The starting design is an 87-residue helical minibinder modelled against methylated-DNA--[protein]-cysteine S-methyltransferase, a DNA repair protein from Pseudomonadota.

Target sequence: MDYQAKLSAPFGILGIRCEDDALTGIDFLPLTHSAERASGPFAQTVCEQLARYFDKPDAQFSLALKYPATAYRQRVWQAISAIPCGQTRSYGELARQLNSGAQAVGQACGANPIPIIIPCHRVVGRAGLGGFMNSTGATTLDIKRWLLAHEGITG

Starting design: MLSDKEIRDIVDELFDDLFDYYVTDGDSKLVNEAYREAMNRLKGLDLEEALEIAEKIHNEQVDKIPDEEIREYLKKTAREVVEKIRQ

A model of the two together, with the target as the first chain:
Amino acid sequence: MDYQAKLSAPFGILGIRCEDDALTGIDFLPLTHSAERASGPFAQTVCEQLARYFDKPDAQFSLALKYPATAYRQRVWQAISAIPCGQTRSYGELARQLNSGAQAVGQACGANPIPIIIPCHRVVGRAGLGGFMNSTGATTLDIKRWLLAHEGITG
Amino acid sequence: MLSDKEIRDIVDELFDDLFDYYVTDGDSKLVNEAYREAMNRLKGLDLEEALEIAEKIHNEQVDKIPDEEIREYLKKTAREVVEKIRQ
Repeated sequence: MDYQAKLSAPFGILGIRCEDDALTGIDFLPLTHSAERASGPFAQTVCEQLARYFDKPDAQFSLALKYPATAYRQRVWQAISAIPCGQTRSYGELARQLNSGAQAVGQACGANPIPIIIPCHRVVGRAGLGGFMNSTGATTLDIKRWLLAHEGITG
Repeated sequence: MLSDKEIRDIVDELFDDLFDYYVTDGDSKLVNEAYREAMNRLKGLDLEEALEIAEKIHNEQVDKIPDEEIREYLKKTAREVVEKIRQ
């Protein structure tokens, strides 16, 4: 996988994928990776905006995004992108908004190619993350918990 | 008799935390079979029957989760949804 940058984040290393001055993906990388400088001006802009978000959770993103998606997945990711920092939605709430089912919303969340920018971490179960905090040891859950706490959401 | 929309709303709310578990900790597709079964089996039921069957299907999927604390938590949250809807 060719990354145009590897950005150090508070929870690990982010692999930044860009193409034709558009962001195409963000991967959460194992800690065996090291940060790598942006390979060009657009990737540098992506890294700068992410660094601002890690400093202040309400920082705005202004980035061209490019990814293959069905019309349905685009609708889901647009609805997720409209969730303000500091707020969450349940899978059922989004499903009702989209005249869809929570199963399909969940599948779209799992397929999100650009986490953080498309803030799938703001989609949580009705009861929140509190019941999972000591149970799985999963790195993905730790990142989601960190992002929500950074945005002022506990629990 | 519940409408198709009422069935979907019940199942979506009851399974919401289970979806979050599978989306967060793995492949969300692992819950798809249970969701489809619930959507199909609630057809033709009254509300009380639908809640009982949906919770049963939910908990059968939860029983496949290795971590006991997660299983107990997810059963508790589903029970709270059942009680809320009955009100």

All structures here are computed, and every binding outcome is predicted from them, not measured.

Binder helix 1 supplies most of the interface. Its D12, D16, D17 and D20 hydrogen-bond to the target's backbone, and D20 also pairs with target K144. Helix 2 meets target Q103, while helix 4 lies against target F132. Each trial mutates the parent sequence, meaning the best binder so far.

## Trial 1

R8 in helix 1 rests on target S100, and I70 in helix 4 on target F132 and S135. Do R8->E and I70->V leave the target more firmly bound?

No, less firmly, the prediction says. The variant cannot be placed reliably, so contacts offer no explanation.

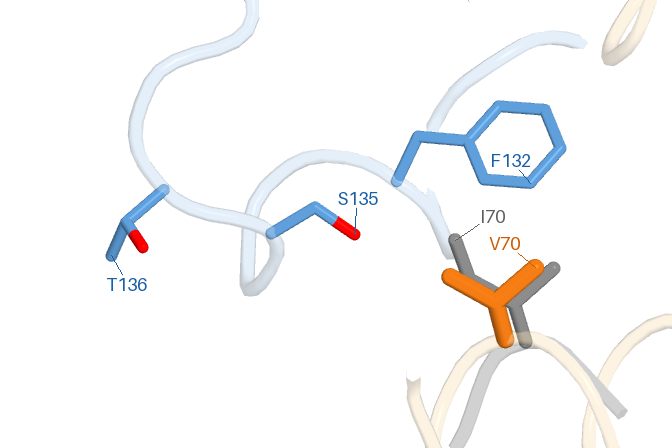
I70->V beside target F132 and S135, with the old side chain gray, the new one orange and target residues blue. These views use one predicted model apiece and draw its polar contacts as dashes; a bond that most other predictions lack is treated as absent in the text.

## Trial 2

Y21 in helix 1 leans on target F132, and E69 in helix 4 grazes target S135. Will Y21->W and E69->Q let the binder engage more strongly?

No, predicted binding is about as strong, and the parent sequence stays. Q69 brushes target N134, and W21 still meets target F132, suggesting that the larger ring adds little.

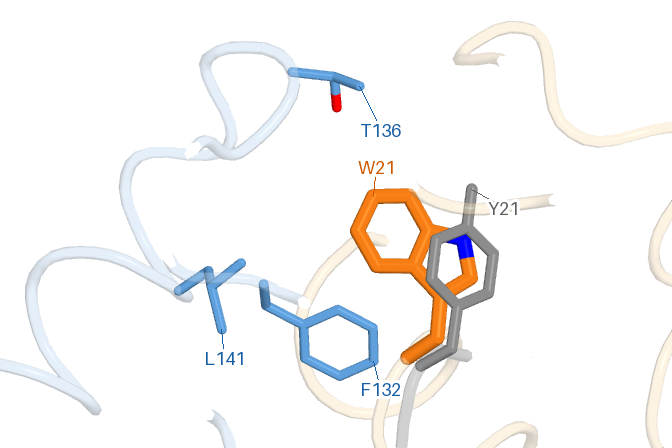
Y21->W near target F132, T136 and L141.

## Trial 3

D16 hydrogen-bonds to target S90 and the Y91 and G92 backbone, while D25, further along helix 1, skims target A138. After D16->E and D25->Q, how well does the design bind?

Better, by prediction, and both mutations carry forward. E16 keeps those bonds, Q25 also grazes target T140, and binder T24 and S28 gain hydrogen bonds to target T140 and Q107, respectively. Either mutation could be responsible.

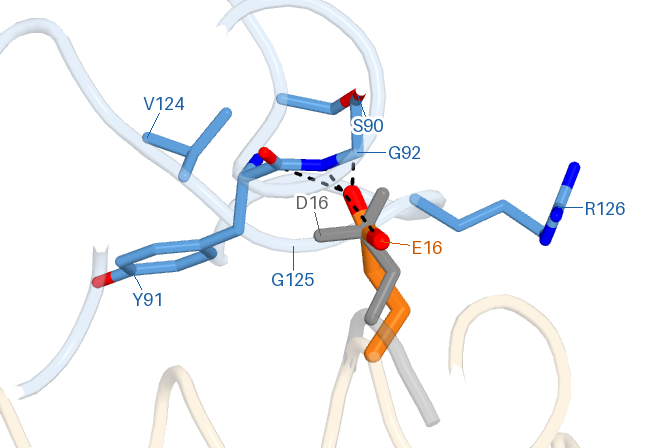
D16->E beside target S90, Y91, G92 and R126.

## Trial 4

E16 holds target S90 through G92, while T24 in helix 1 touches target L141 and bonds to T140 and K144. Which binds more tightly, the parent sequence or its E16->D, T24->N variant?

The variant, by a large predicted margin, and it becomes the parent sequence. D16 adds a bond to the target's R126 backbone, N24 retains target K144, and binder R8 gains bonds to target N99 and S100. This wider network may explain the gain, though neither mutation is isolated.

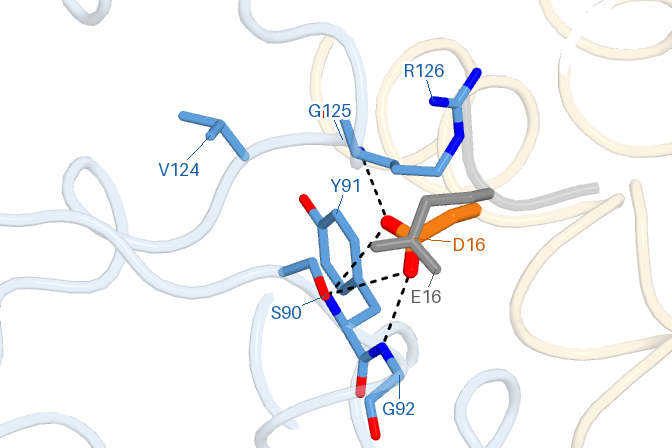
E16->D beside target S90, Y91, G92 and R126.

## Trial 5

D16 bridges target S90 through G92 and R126. S28 in helix 2 brushes target Q107, and Y73 in helix 4 covers target G131 and F132. How do D16->Y, S28->N and Y73->T alter recognition?

Predicted recognition worsens sharply, and no dependable binding arrangement emerges. Replacing a compact, backbone-binding carboxylate with a bulky ring is one plausible cause.

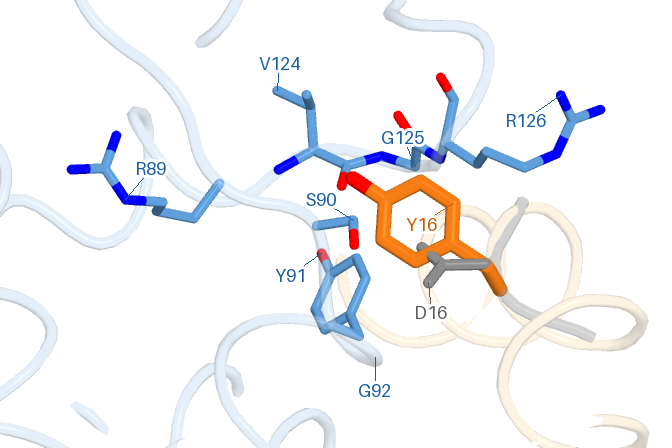
D16->Y overlaid on the parent sequence's pose, near target S90, Y91, G92 and R126.

## Trial 6

V23 in helix 1 sits against target Y91 and G106, and N24 against target L141 and K144. Are V23->Y and N24->T likely to reinforce the interaction?

No, the modelled interaction is left much as it is, and neither is kept. Y23 bonds to target Q103 and the T24 backbone to target T140, but binder D16 loses its bond to target S90. Gains and losses may cancel.

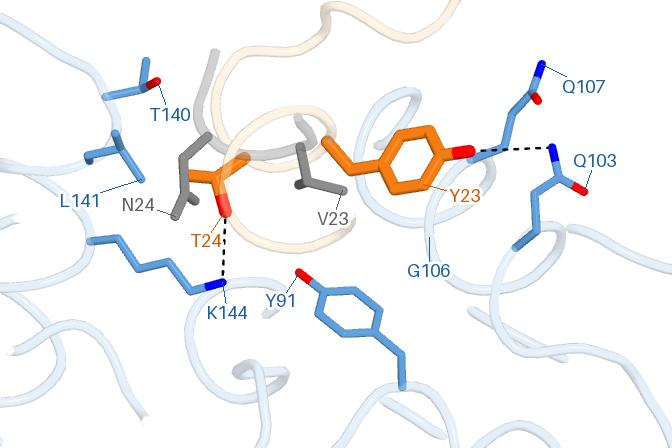
V23->Y and N24->T among target Q103, G106, T140 and K144.

## Trial 7

R8 bonds to target N99 and S100, D12 bonds to the target's A102 backbone, and I70 now only skims target F132 and S135. Would you expect a firmer hold with R8->N, D12->A and I70->A?

The computed hold is far weaker, with no trustworthy placement. Alanine cannot make D12's side-chain hydrogen bond and asparagine lacks arginine's reach, so this end of helix 1 may lose its grip.

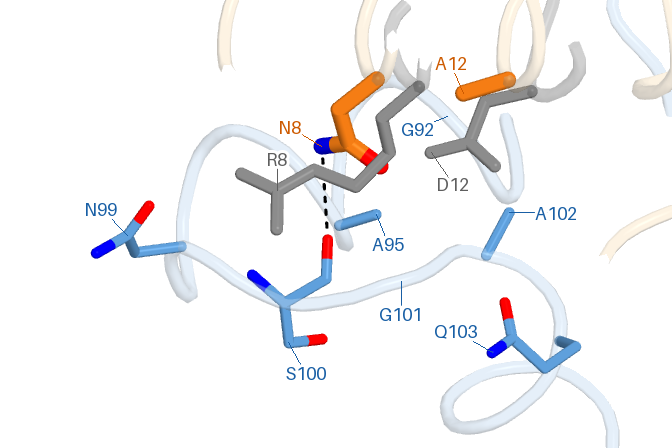
R8->N and D12->A near target N99, S100 and A102.

## Trial 8

E13 in helix 1 touches target R126, and T77 in helix 4 meets target R126 and A127. Will E13->Y and T77->Q strengthen engagement?

No, it is predicted to be much weaker. Y13 still touches target R126 and Q77 bonds to it, but binder D16 loses its packing on target Y91 and its bond to G92. The larger side chains may disturb that neighbouring anchor.

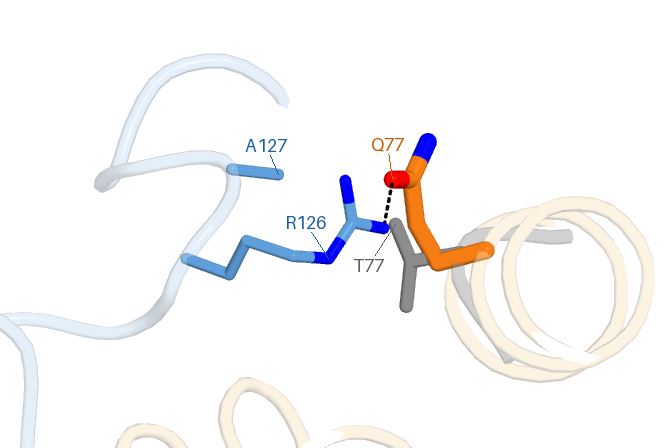
T77->Q beside target R126 and A127.

## Trial 9

D16 still spans target S90 through G92 and R126, while N32 in helix 2 bonds to target Q103 and Q107. How well does the design bind after D16->E and N32->D?

Less well, according to the prediction. D32 keeps both bonds, but E16 gives up the target's R126 backbone and binder D17 the A127 backbone. A looser fit along that loop may be the cost.

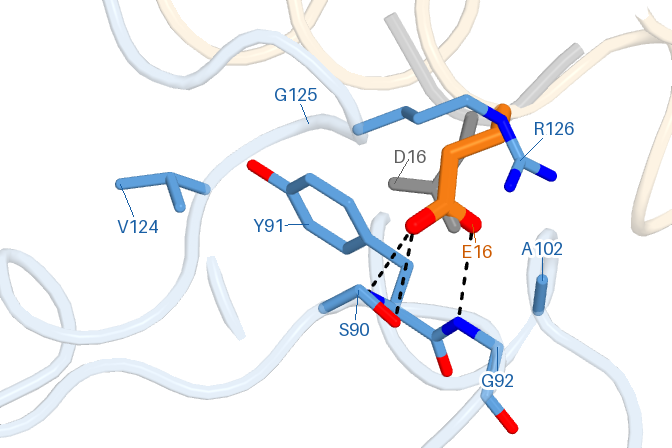
D16->E near target Y91, G92, G125 and R126.

## Trial 10

D16 and N32 start from those same contacts, with V23 on target Y91 and G106. Compare the parent sequence with a variant carrying D16->E, V23->Y and N32->D: which binds more tightly?

The variant is predicted to, and all three mutations carry forward. Only V23->Y separates it from trial 9, so tyrosine earns credit in this setting. Its hydrogen bond to target Q103 and packing on G106 and Q107 probably help, although the same contacts bring no net gain in trial 6.

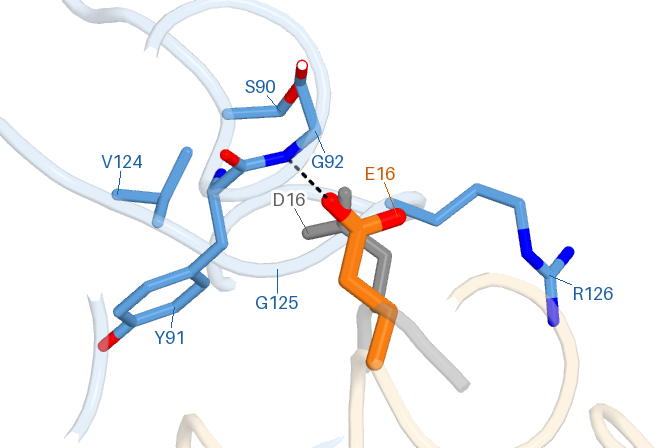
D16->E among target S90, Y91, G92 and R126.

## Trial 11

N24 bonds to target T140 and K144, and Y73 lies over target G131 and F132. What do N24->T and Y73->T do to recognition?

Predicted recognition improves, and both join the parent sequence. T24 keeps the bond to target K144 and packs against T140 and L141, perhaps helped by its methyl group. T73 retains target F132, while binder Y21 trades that residue for target L129. The two mutations' effects cannot be separated.

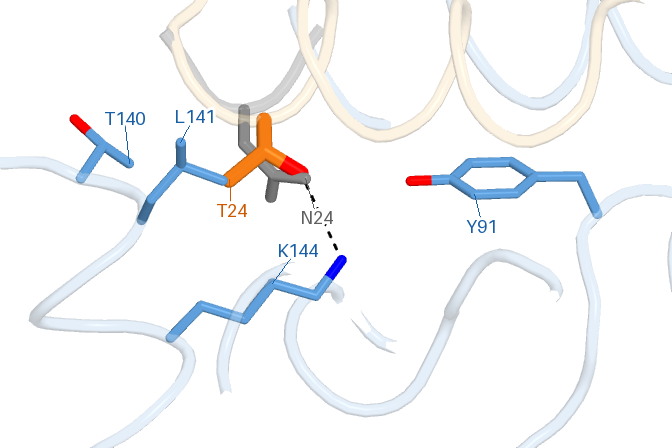
N24->T beside target T140, L141 and K144.

## Trial 12

E13 bonds through its backbone to target R126, and Y23 engages target Q103, G106 and Q107. Are E13->D and Y23->M likely to reinforce binding?

No, they are predicted to undermine it severely. D13 gains a salt bridge to target R96, but M23 keeps only target G106, the binder shifts, and its T24 loses the bond to target K144. The missing tyrosine ring and hydroxyl may contribute.

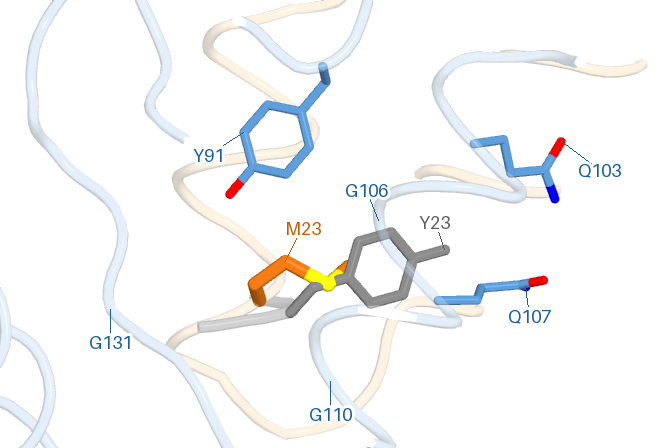
Y23->M near target Q103, G106 and Q107.

## Trial 13

E16 bonds to the target's G92 backbone and forms a salt bridge with R126, while Y23 bonds to target Q103. Is the target held more firmly with E16->F and Y23->E?

No, far less firmly in the prediction, and the binder's position is uncertain. Phenylalanine can make neither of E16's polar contacts, and glutamate lacks tyrosine's flat packing surface, so both could hurt.

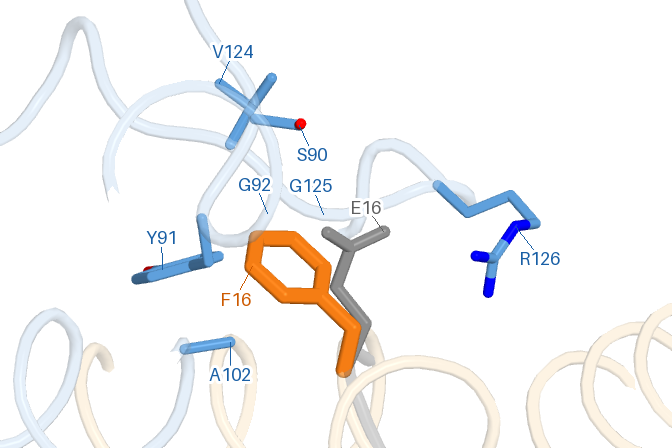
E16->F overlaid on the parent sequence's pose, near target Y91, G92 and R126.

## Trial 14

D20 bonds to target Y91 and the G125 backbone and pairs with K144, while Q25 touches target L141. Will D20->F and Q25->E make the binder engage more strongly?

No, less strongly, as modelled. F20 packs into the same site, and E25 bonds to the target's backbone from T139 to L141. These gains apparently fail to repay the loss of D20's polar contacts.

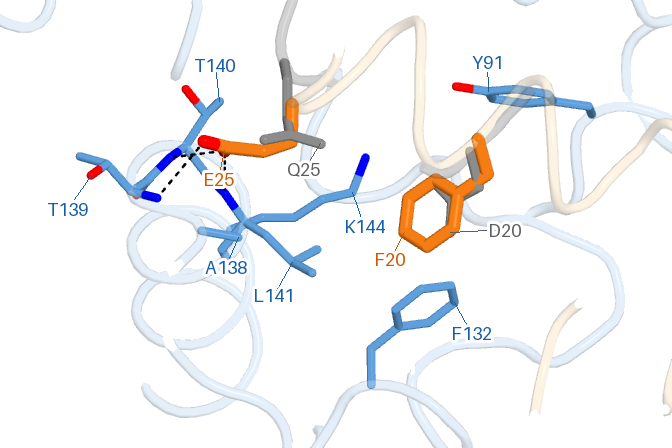
D20->F and Q25->E among target Y91, T139, T140, L141 and K144.

## Trial 15

D17 grips the target's R126 and A127 backbone, next to D20 at target Y91, G125 and K144. After D17->E and D20->P, how well does the design bind?

Much less well, by prediction, and without a reliable pose. Proline removes a carboxylate and may distort helix 1, while the longer E17 may fit the target loop poorly.

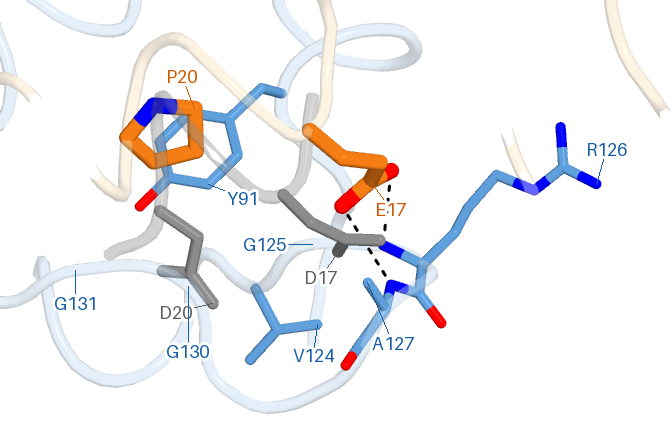
D17->E and D20->P near target Y91, G125, R126 and A127.

## What the predictions favor

The best design comes from trial 11 and is predicted to bind far better than the start. It carries D16->E, V23->Y, D25->Q, N32->D and Y73->T.

Final design: MLSDKEIRDIVDELFEDLFDYYYTQGDSKLVDEAYREAMNRLKGLDLEEALEIAEKIHNEQVDKIPDEEIRETLKKTAREVVEKIRQ

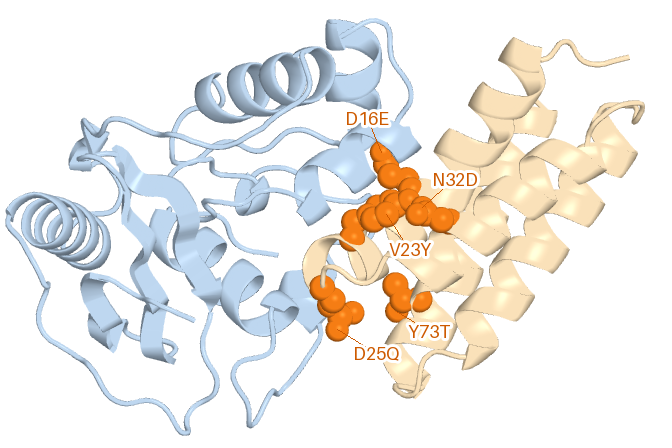
The final complex, with the target pale blue, the binder pale orange and side chains that differ from the start as orange spheres.

The predictions favor an acidic face on binder helix 1, where positions 12, 16, 17 and 20 meet the target's backbone and its positively charged R126 and K144. Position 16 accepts aspartate or glutamate, depending on the accompanying mutations.

Alongside binder E16 and D32, tyrosine is favored at 23, where it can both pack and hydrogen-bond around target Q103. Position 24 suits a small polar side chain, threonine or asparagine, that reaches target K144. Helix 4 adds packing around target F132 without needing a ring at 73.

The predictions argue against aromatics at 16 or 20, proline within helix 1, and removing the hydrogen-bonding groups at 12 or 23, though each warning rests on combined mutations. New contacts elsewhere do not appear to make up for a lost acidic anchor.